The target is a putative nucleotidyltransferase from Ignavibacterium album.

Target sequence: MITNETLNIIIKEVELLSREIFRDNLEKVILFGSYARGDFDSESDIDVAVLLNLEEAALNNYFDEISQVSTDLSLKYGIMISILLVSNKTFYTYKDVLPFYKNFIKEGKVYYGRS

Starting binder sequence: SLMEKIYEKLKEYLESDDPEEKDELFEEVIEDGVELIPSEKDQKKLKKAGKKLLKSVKDEKFQKEAKAEGLTPEEYAALQFMLELLLKIQRNQ

Predicted complex (target, then binder):
């Protein structure tokens, strides 16, 4: 069971590594899942979404590298860390149905803090 | 498509002023999302996550996190559920 301090360190490492990989395409990093809700247990993954200004097809170019980041961090901290890559372009497909996605993406410049 | 139905129900959830209607709509979103997941193990995890999110909108810590993102608690719950769903879809490819 990790502390809130260690959780923040892990999220920060994901943010820094994502910045190195994605540069100006990085829009936002957000914690989600049981750790964001606070209802995690000993079997729970730390789930982090990396929102990118890239087409969905372009994400394929990064899956091997991101898989390696996830594996390395998971081994370092002794907990499964799952990284989901999300294309902001895909979210815009539904912007007229869920307009808050537009505001969420618009306000999210590249951040290194928790979302 | 089923994904389009999920997005439409989330819009109705966000627009509703009736707490019981909101609960029913979010429960329907959970059920529709579960249908997209082949693995029964991940279906159970998604359902559990969705039910927790439904309750989290009243939690003060969750509300503070939503506000920090410029979202209402209900909007933040909708975002969180969609991220959970997308992760489960990606895992089951």
């Amino acid at each position: 069971m990790i502390t809130n301090e260690t959780l923040n360190i892990i999220i920060k490492e994901v943010e820094l590594l994502s910045r190195e990989i994605f540069r100006d395409n990085l829009e936002k990093v957000i914690l989600f899942g049981s750790y964001a809700r606070g209802d995690f247990d000993s079997e729970s993954d730390i789930d982090v979404a990396v929102l990118l200004n890239l087409e969905e097809a372009a994400l394929n170019n990064y899956f091997d590298e991101i898989s390696q980041v996830s594996t390395d961090l998971s081994l370092k901290y002794g907990i499964m860390i799952s990284i989901l890559l999300v294309s902001n372009k895909t979210f815009y497909t539904y912007k007229d149905v869920l307009p808050f996605y537009k505001n969420f993406i618009k306000e999210g410049k590249v951040y290194y803090g928790r979302s | 498509s089923l994904m389009e139905k999920i997005y439409e129900k989330l819009k109705e959830y966000l627009e509703s002023d009736d707490p019981e209607e909101k609960d029913e709509l979010f429960e329907e979103v959970i059920e529709d999302g579960v249908e997209l997941i082949p693995s029964e193990k991940d279906q159970k995890k998604l359902k559990k996550a969705g039910k927790k999110l439904l309750k989290s909108v009243k939690d003060e810590k969750f509300q503070k996190e939503a506000k920090a993102e410029g979202l209402t608690p209900e909007e933040y719950a909708a975002l969180q559920f969609m991220l959970e769903l997308l992760l489960k879809i990606q895992r089951n490819q």

All structures and binding outcomes here are predictions from modelled complexes, not measurements.

Q: The starting binder is the first incumbent, the design to beat. Its E75 rests against target F100. Is E75Q a gain or a loss for binding?

A: Seemingly neither: the prediction is a wash, and the incumbent stays. Q75 still lies against target F100, suggesting that this contact does not need the charge.

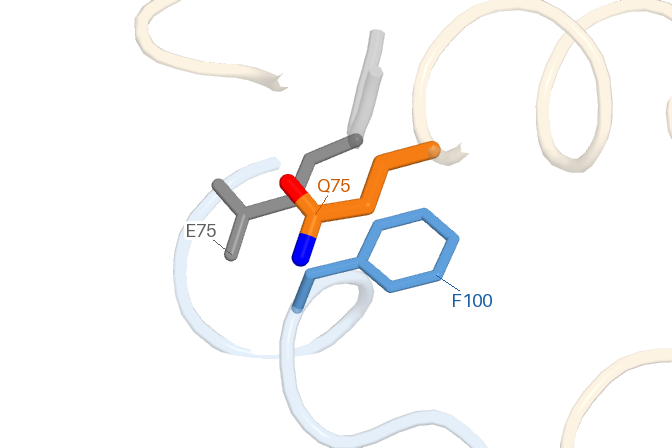
E75Q beside target F100, with the old side chain gray, the new one orange and target residues blue. Each close-up shows one of several predicted models, with close polar atoms joined by dashes; a bond that most other predictions lack is treated as absent in the text.

Q: Binder E8 grazes target V97, and binder Y76 has no lasting contact. How does binding shift, if at all, with E8K and Y76N?

A: Predicted binding hardly shifts, and neither mutation is kept. K8 only brushes target V97 and N76 stays clear, so both positions seem peripheral.

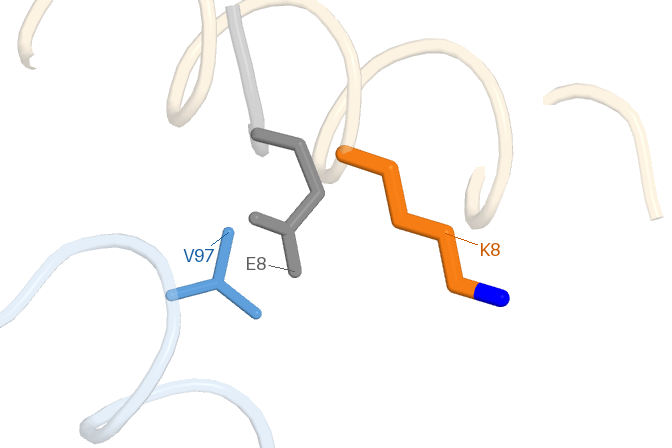
E8K beside target V97.

Q: Binder E4 skims target Y94, binder E65 skims target A36 and R114, and binder E75 meets target F100. Would E4M, E65M and E75Y hurt the grip?

A: Yes, they are predicted to weaken it. M4 packs against target Y94 and V97, M65 reaches target R37, and Y75 hydrogen-bonds to the backbone of target F100 and Y101. However, binder L10 loses target L98 and binder L71 loses target F100. The new contacts may come at the expense of better ones.

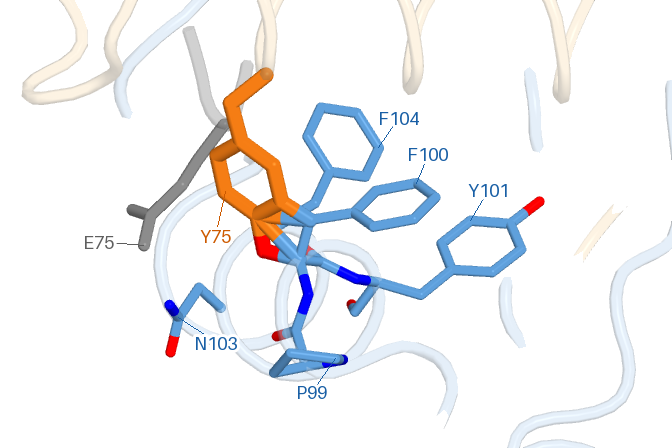
E75Y near target F100, Y101 and N103.

Q: Binder L53 leans on target R37, while binder E69 forms a salt bridge with target K28 and touches F104. Do L53F and E69K make a gain or a loss?

A: Seemingly a wash in the model, so the incumbent stands. F53 keeps target R37, while K69 trades the salt bridge for a backbone hydrogen bond to target N103. The pose shifts and binder Q80 loses target F32 and G33, so gains and losses may cancel.

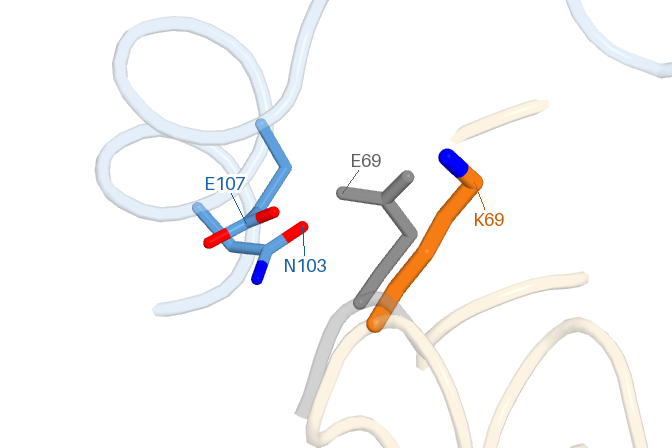
E69K near target N103 and E107, with the old binder laid onto the new pose.

Q: Binder E75 and A78 touch target F100. Binder E84 lies on target F32 and pairs with R37, close to the like-charged D47. How does binding shift with E75D, A78N and E84R?

A: The predicted shift is downward. The binder repositions, D75 moves to target P99, and neither N78 nor R84 holds a contact. Losing both the salt bridge and the packing around target F100 is a plausible cause.

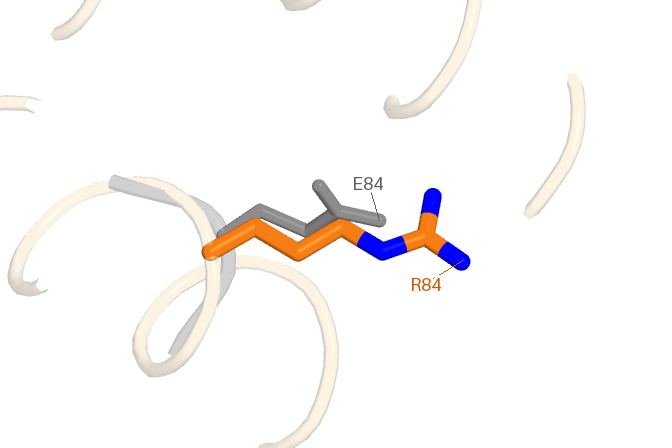
E84R, with the old binder laid onto the new pose and no target residue near enough to draw.

Q: Binder L83, in helix 5, sits against target F32, A49 and L84. Would L83A hurt the grip?

A: Yes, predicted binding is far weaker, and the model cannot place the binder with confidence. Alanine probably leaves this hydrophobic patch unfilled.

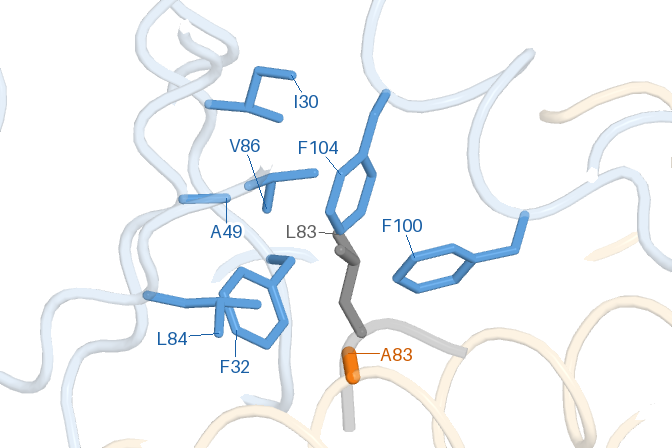
L83A among target F32, A49, L84 and V86.

Q: Is L83F, at that same contact with target F32, A49 and L84, a gain or a loss?

A: Seemingly a large gain in predicted binding, and this variant becomes the incumbent. F83 keeps all three partners and adds target L51 and V86. The ring likely fills a nonpolar pocket on the target's strands that leucine only partly occupies.

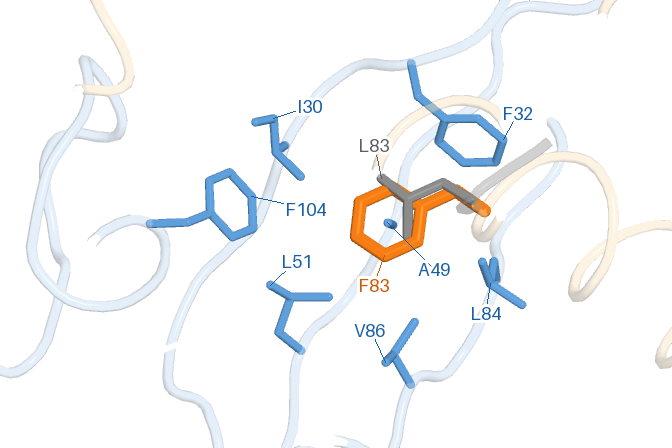
L83F among target F32, A49, L51, L84 and V86.

Q: Binder L79 nestles against target F100, Y101 and F104. Binder R91 pairs with target D45 and hydrogen-bonds to S82, and binder Q93 grazes target N60 and F63. How does binding shift with L79D, R91H and Q93M?

A: It is predicted to fall, and the pose is different. D79 meets target P99 and F100, H91 moves to target I66, S67 and I83, and M93 has no stable partner. A charge among aromatic rings and a lost salt bridge could each contribute.

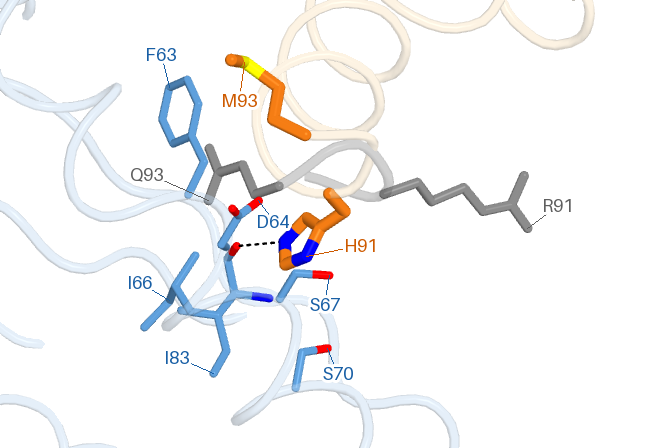
R91H and Q93M near target F63, I66, S67 and I83, with the old binder laid onto the new pose.

Q: Would L79F, replacing the leucine that meets target F100, Y101 and F104, hurt the grip?

A: Yes, the model weakens binding sharply. F79 touches the same three rings, but binder E69 loses target I30 and F104. The bulkier side chain may crowd a space that leucine already fills.

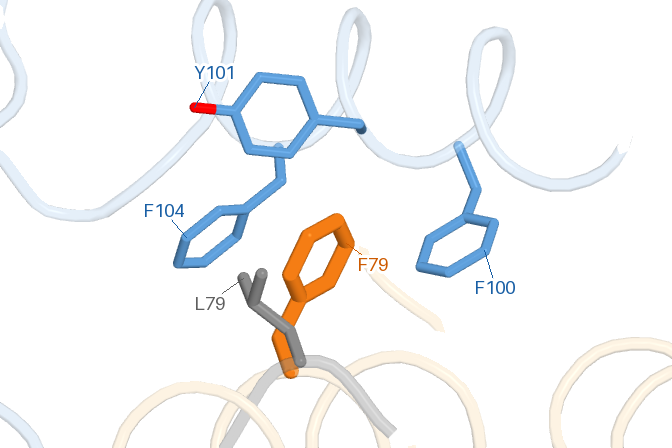
L79F against target F100, Y101 and F104.

Q: Binder E84 still lies on target F32, between R37 and D47. Is E84R alone a gain or a loss?

A: Seemingly a large loss in the prediction. R84 forms a salt bridge with target D47, but faces the positive target R37 and no longer packs against F32. The pairing with target R37 appears to be the more valuable one.

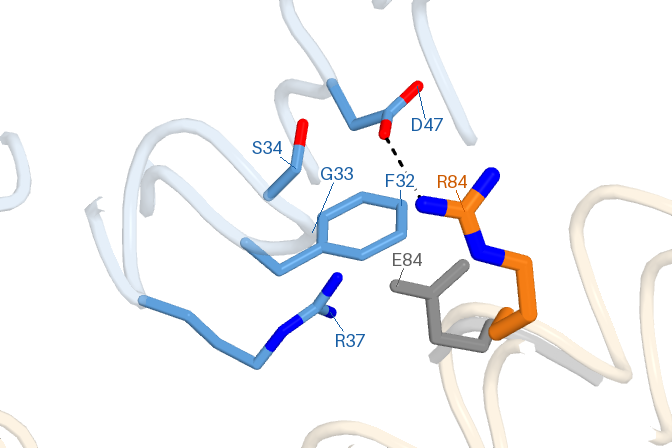
E84R near target F32, R37 and D47.

Q: Binder E69 pairs with target K28 and touches I30 and F104. Binder L79 meets target F100, Y101 and F104, and binder L87 covers target F32, D47, S82 and L84. How does binding shift with E69L, L79I and L87I?

A: Downward, by prediction. L69 makes only glancing contacts, I79 retains just target F104, and I87 loses target D47. The missing salt bridge or isoleucine's different branching could be responsible.

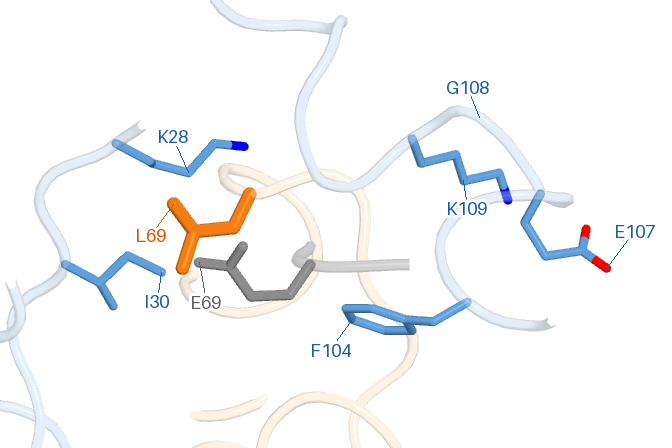
E69L near target K28, I30, F104 and K109.

Q: Would L79V, at the contact with target F100, Y101 and F104, hurt the grip?

A: Yes, expected binding drops steeply. V79 no longer reaches target Y101. Since phenylalanine also fares badly here, the site seems to need leucine's size and shape as well as its nonpolar character.

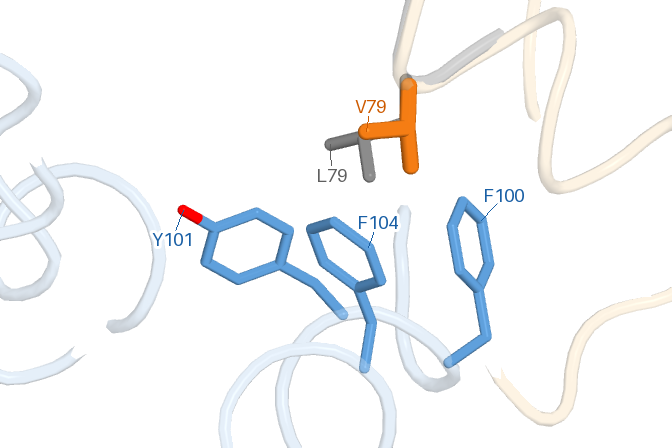
L79V beside target F100, Y101 and F104.

Q: Binder F83 contacts target F32, A49, L51, L84 and V86. Is F83Y a gain or a loss?

A: Seemingly a large loss in modelled binding. Y83 picks up target F104 but loses A49, L51 and V86. The added hydroxyl is probably costly to bury and keeps the ring from seating fully.

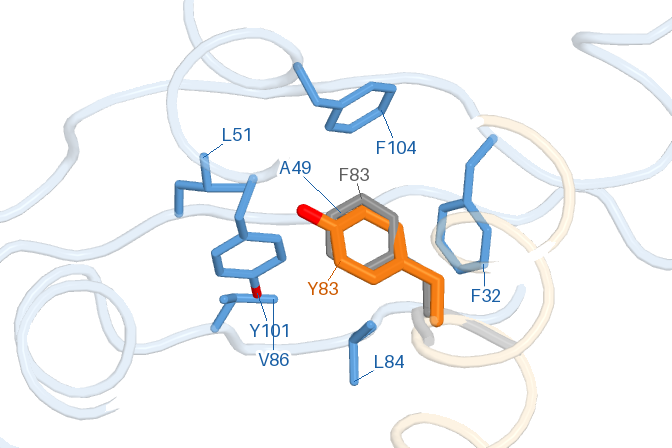
F83Y among target F32, A49, L51, L84, V86 and F104.

Q: Binder E69 meets target K28, I30 and F104, and binder L87 meets target F32, D47, S82 and L84. How does binding shift with E69Y and L87T?

A: The prediction shifts far downward. Y69 gives up the salt bridge and hydrogen-bonds to target R114, while T87 only brushes target F32 and L84. A small polar residue may cover that surface poorly, though the two effects cannot be separated.

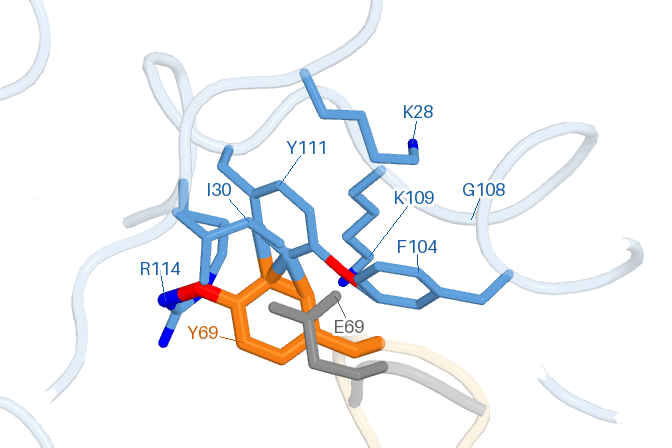
E69Y near target K28, F104 and R114.

Q: Binder Y7, in helix 1, lies on target Y94, V97 and L98. Binder E75 touches target F100, and binder R91 bonds with target D45 and S82. Would Y7F, E75Q and R91K hurt the grip?

A: No, they are predicted to improve it, and all three enter the new incumbent. F7 adds target F91, Q75 keeps target F100, and K91 retains the salt bridge but not the hydrogen bond. Shedding the hydroxyl may let the ring settle into its nonpolar surroundings, but no variant isolates Y7F.

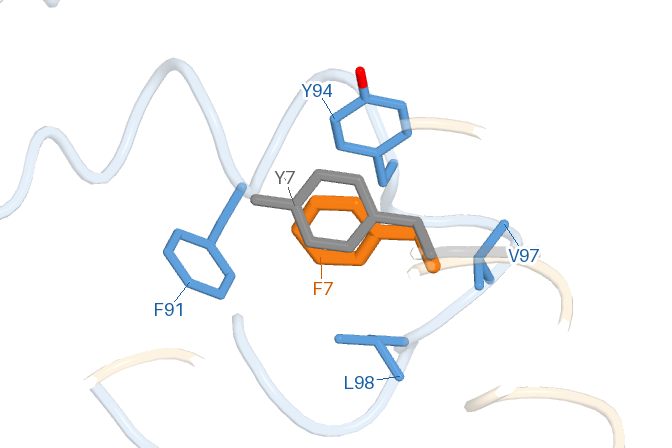
Y7F against target F91, Y94, V97 and L98.

Q: Binder K52, in helix 3, rests on target R37 and D39. Is K52E a gain or a loss?

A: Seemingly neither in the model, so it is not kept. E52 touches both residues, and with opposite target charges side by side, either binder charge may meet both attraction and repulsion.

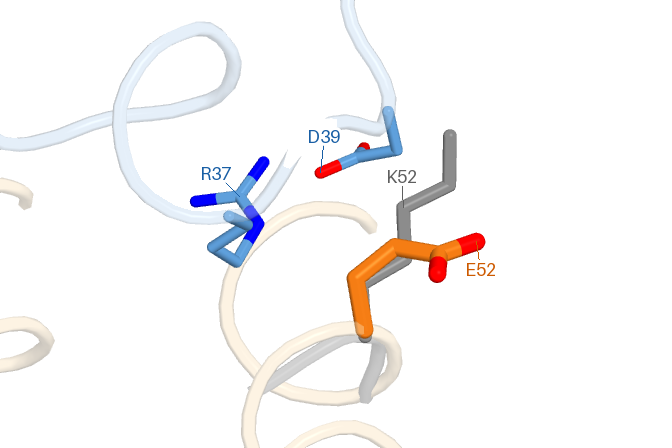
K52E beside target R37 and D39.

Q: Binder L86 touches target L84 and F91. How does binding shift with L86M?

A: Predicted binding stays about level, and the incumbent remains. M86 keeps both partners, so either nonpolar side chain seems to serve.

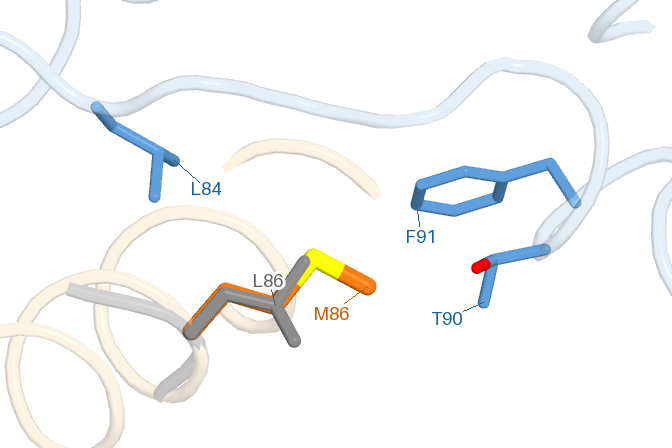
L86M near target L84, T90 and F91.

Q: Binder P73 has no lasting contact. Binder Q80 touches target F32 and hydrogen-bonds to the backbone of L31 and G33, and binder L87 covers target F32, S82 and L84. Would P73G, Q80V and L87K hurt the grip?

A: Yes, they are predicted to weaken it greatly. G73 stays clear, and V80 keeps only target F32. K87 swaps its packing for salt bridges with target D45 and D47, while binder K91 loses target D45. The new charge pairs may not repay the lost nonpolar cover, though the other mutations could contribute.

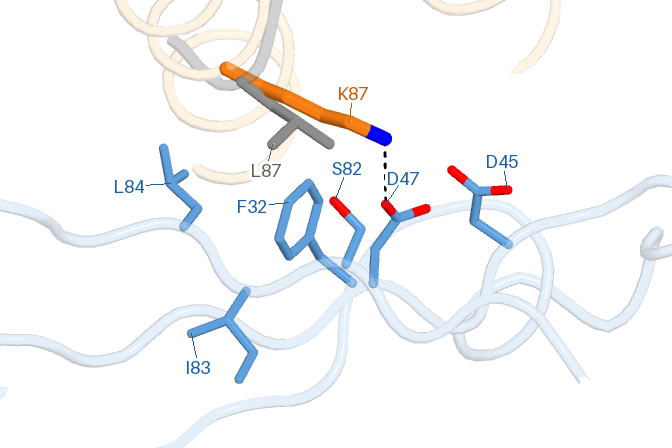
L87K near target F32, D45, D47 and L84.

Q: Binder K52 rests on target R37 and D39, and binder Q80 engages target L31, F32 and G33. Do K52E and Q80M make a gain or a loss?

A: Seemingly a gain in predicted binding, and both are carried forward. E52 keeps its neighbours, M80 only grazes target F32, and binder F83 gains target F104. K52E alone is neutral, which points to Q80M or the combination, but the contacts do not clearly explain the gain.

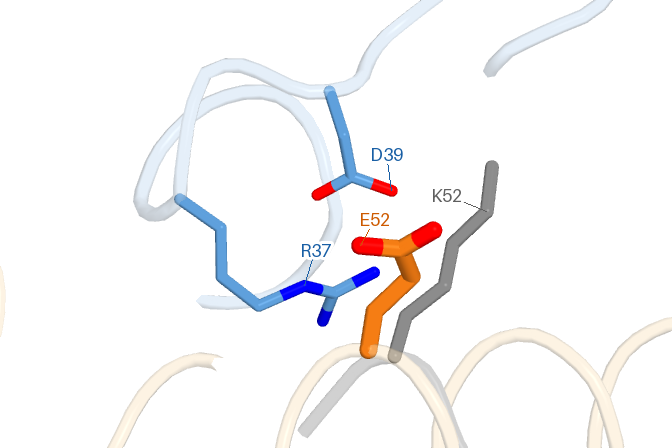
K52E next to target R37 and D39.

This variant is the best overall, predicted to bind far better than the start. It carries Y7F, K52E, E75Q, Q80M, L83F and R91K.

Final binder sequence: SLMEKIFEKLKEYLESDDPEEKDELFEEVIEDGVELIPSEKDQKKLKKAGKELLKSVKDEKFQKEAKAEGLTPEQYAALMFMFELLLKIQKNQ

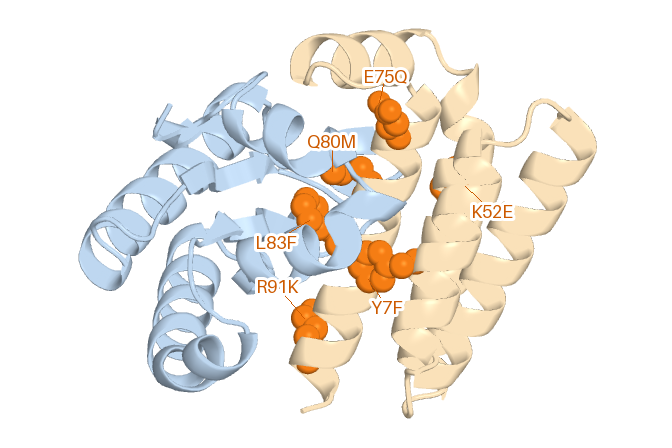
The final complex, with the target pale blue, the binder pale orange and the side chains that differ from the start as orange spheres.

The predictions favor a closely fitted nonpolar face on binder helix 5. Position 83 does best with phenylalanine, reaching target F32, A49, L51, L84 and V86. Position 79 prefers leucine against target Y101 and F104. Leucine at 87 covers target F32 and L84, and every variant replacing it loses ground, although always alongside other mutations. In helix 1, phenylalanine at 7 appears to suit target F91, Y94, V97 and L98.

Around this core, the favored designs keep binder E84 paired with target R37, a positive residue at binder 91 for target D45, and binder E69 near target K28, though that last pairing seems less essential. Binder positions 52 and 86 tolerate the changes tried, as does 75 with glutamine. The predictions argue against alanine or tyrosine at 83, smaller or bulkier residues at 79, arginine at 84, and trading nonpolar packing for extra salt bridges.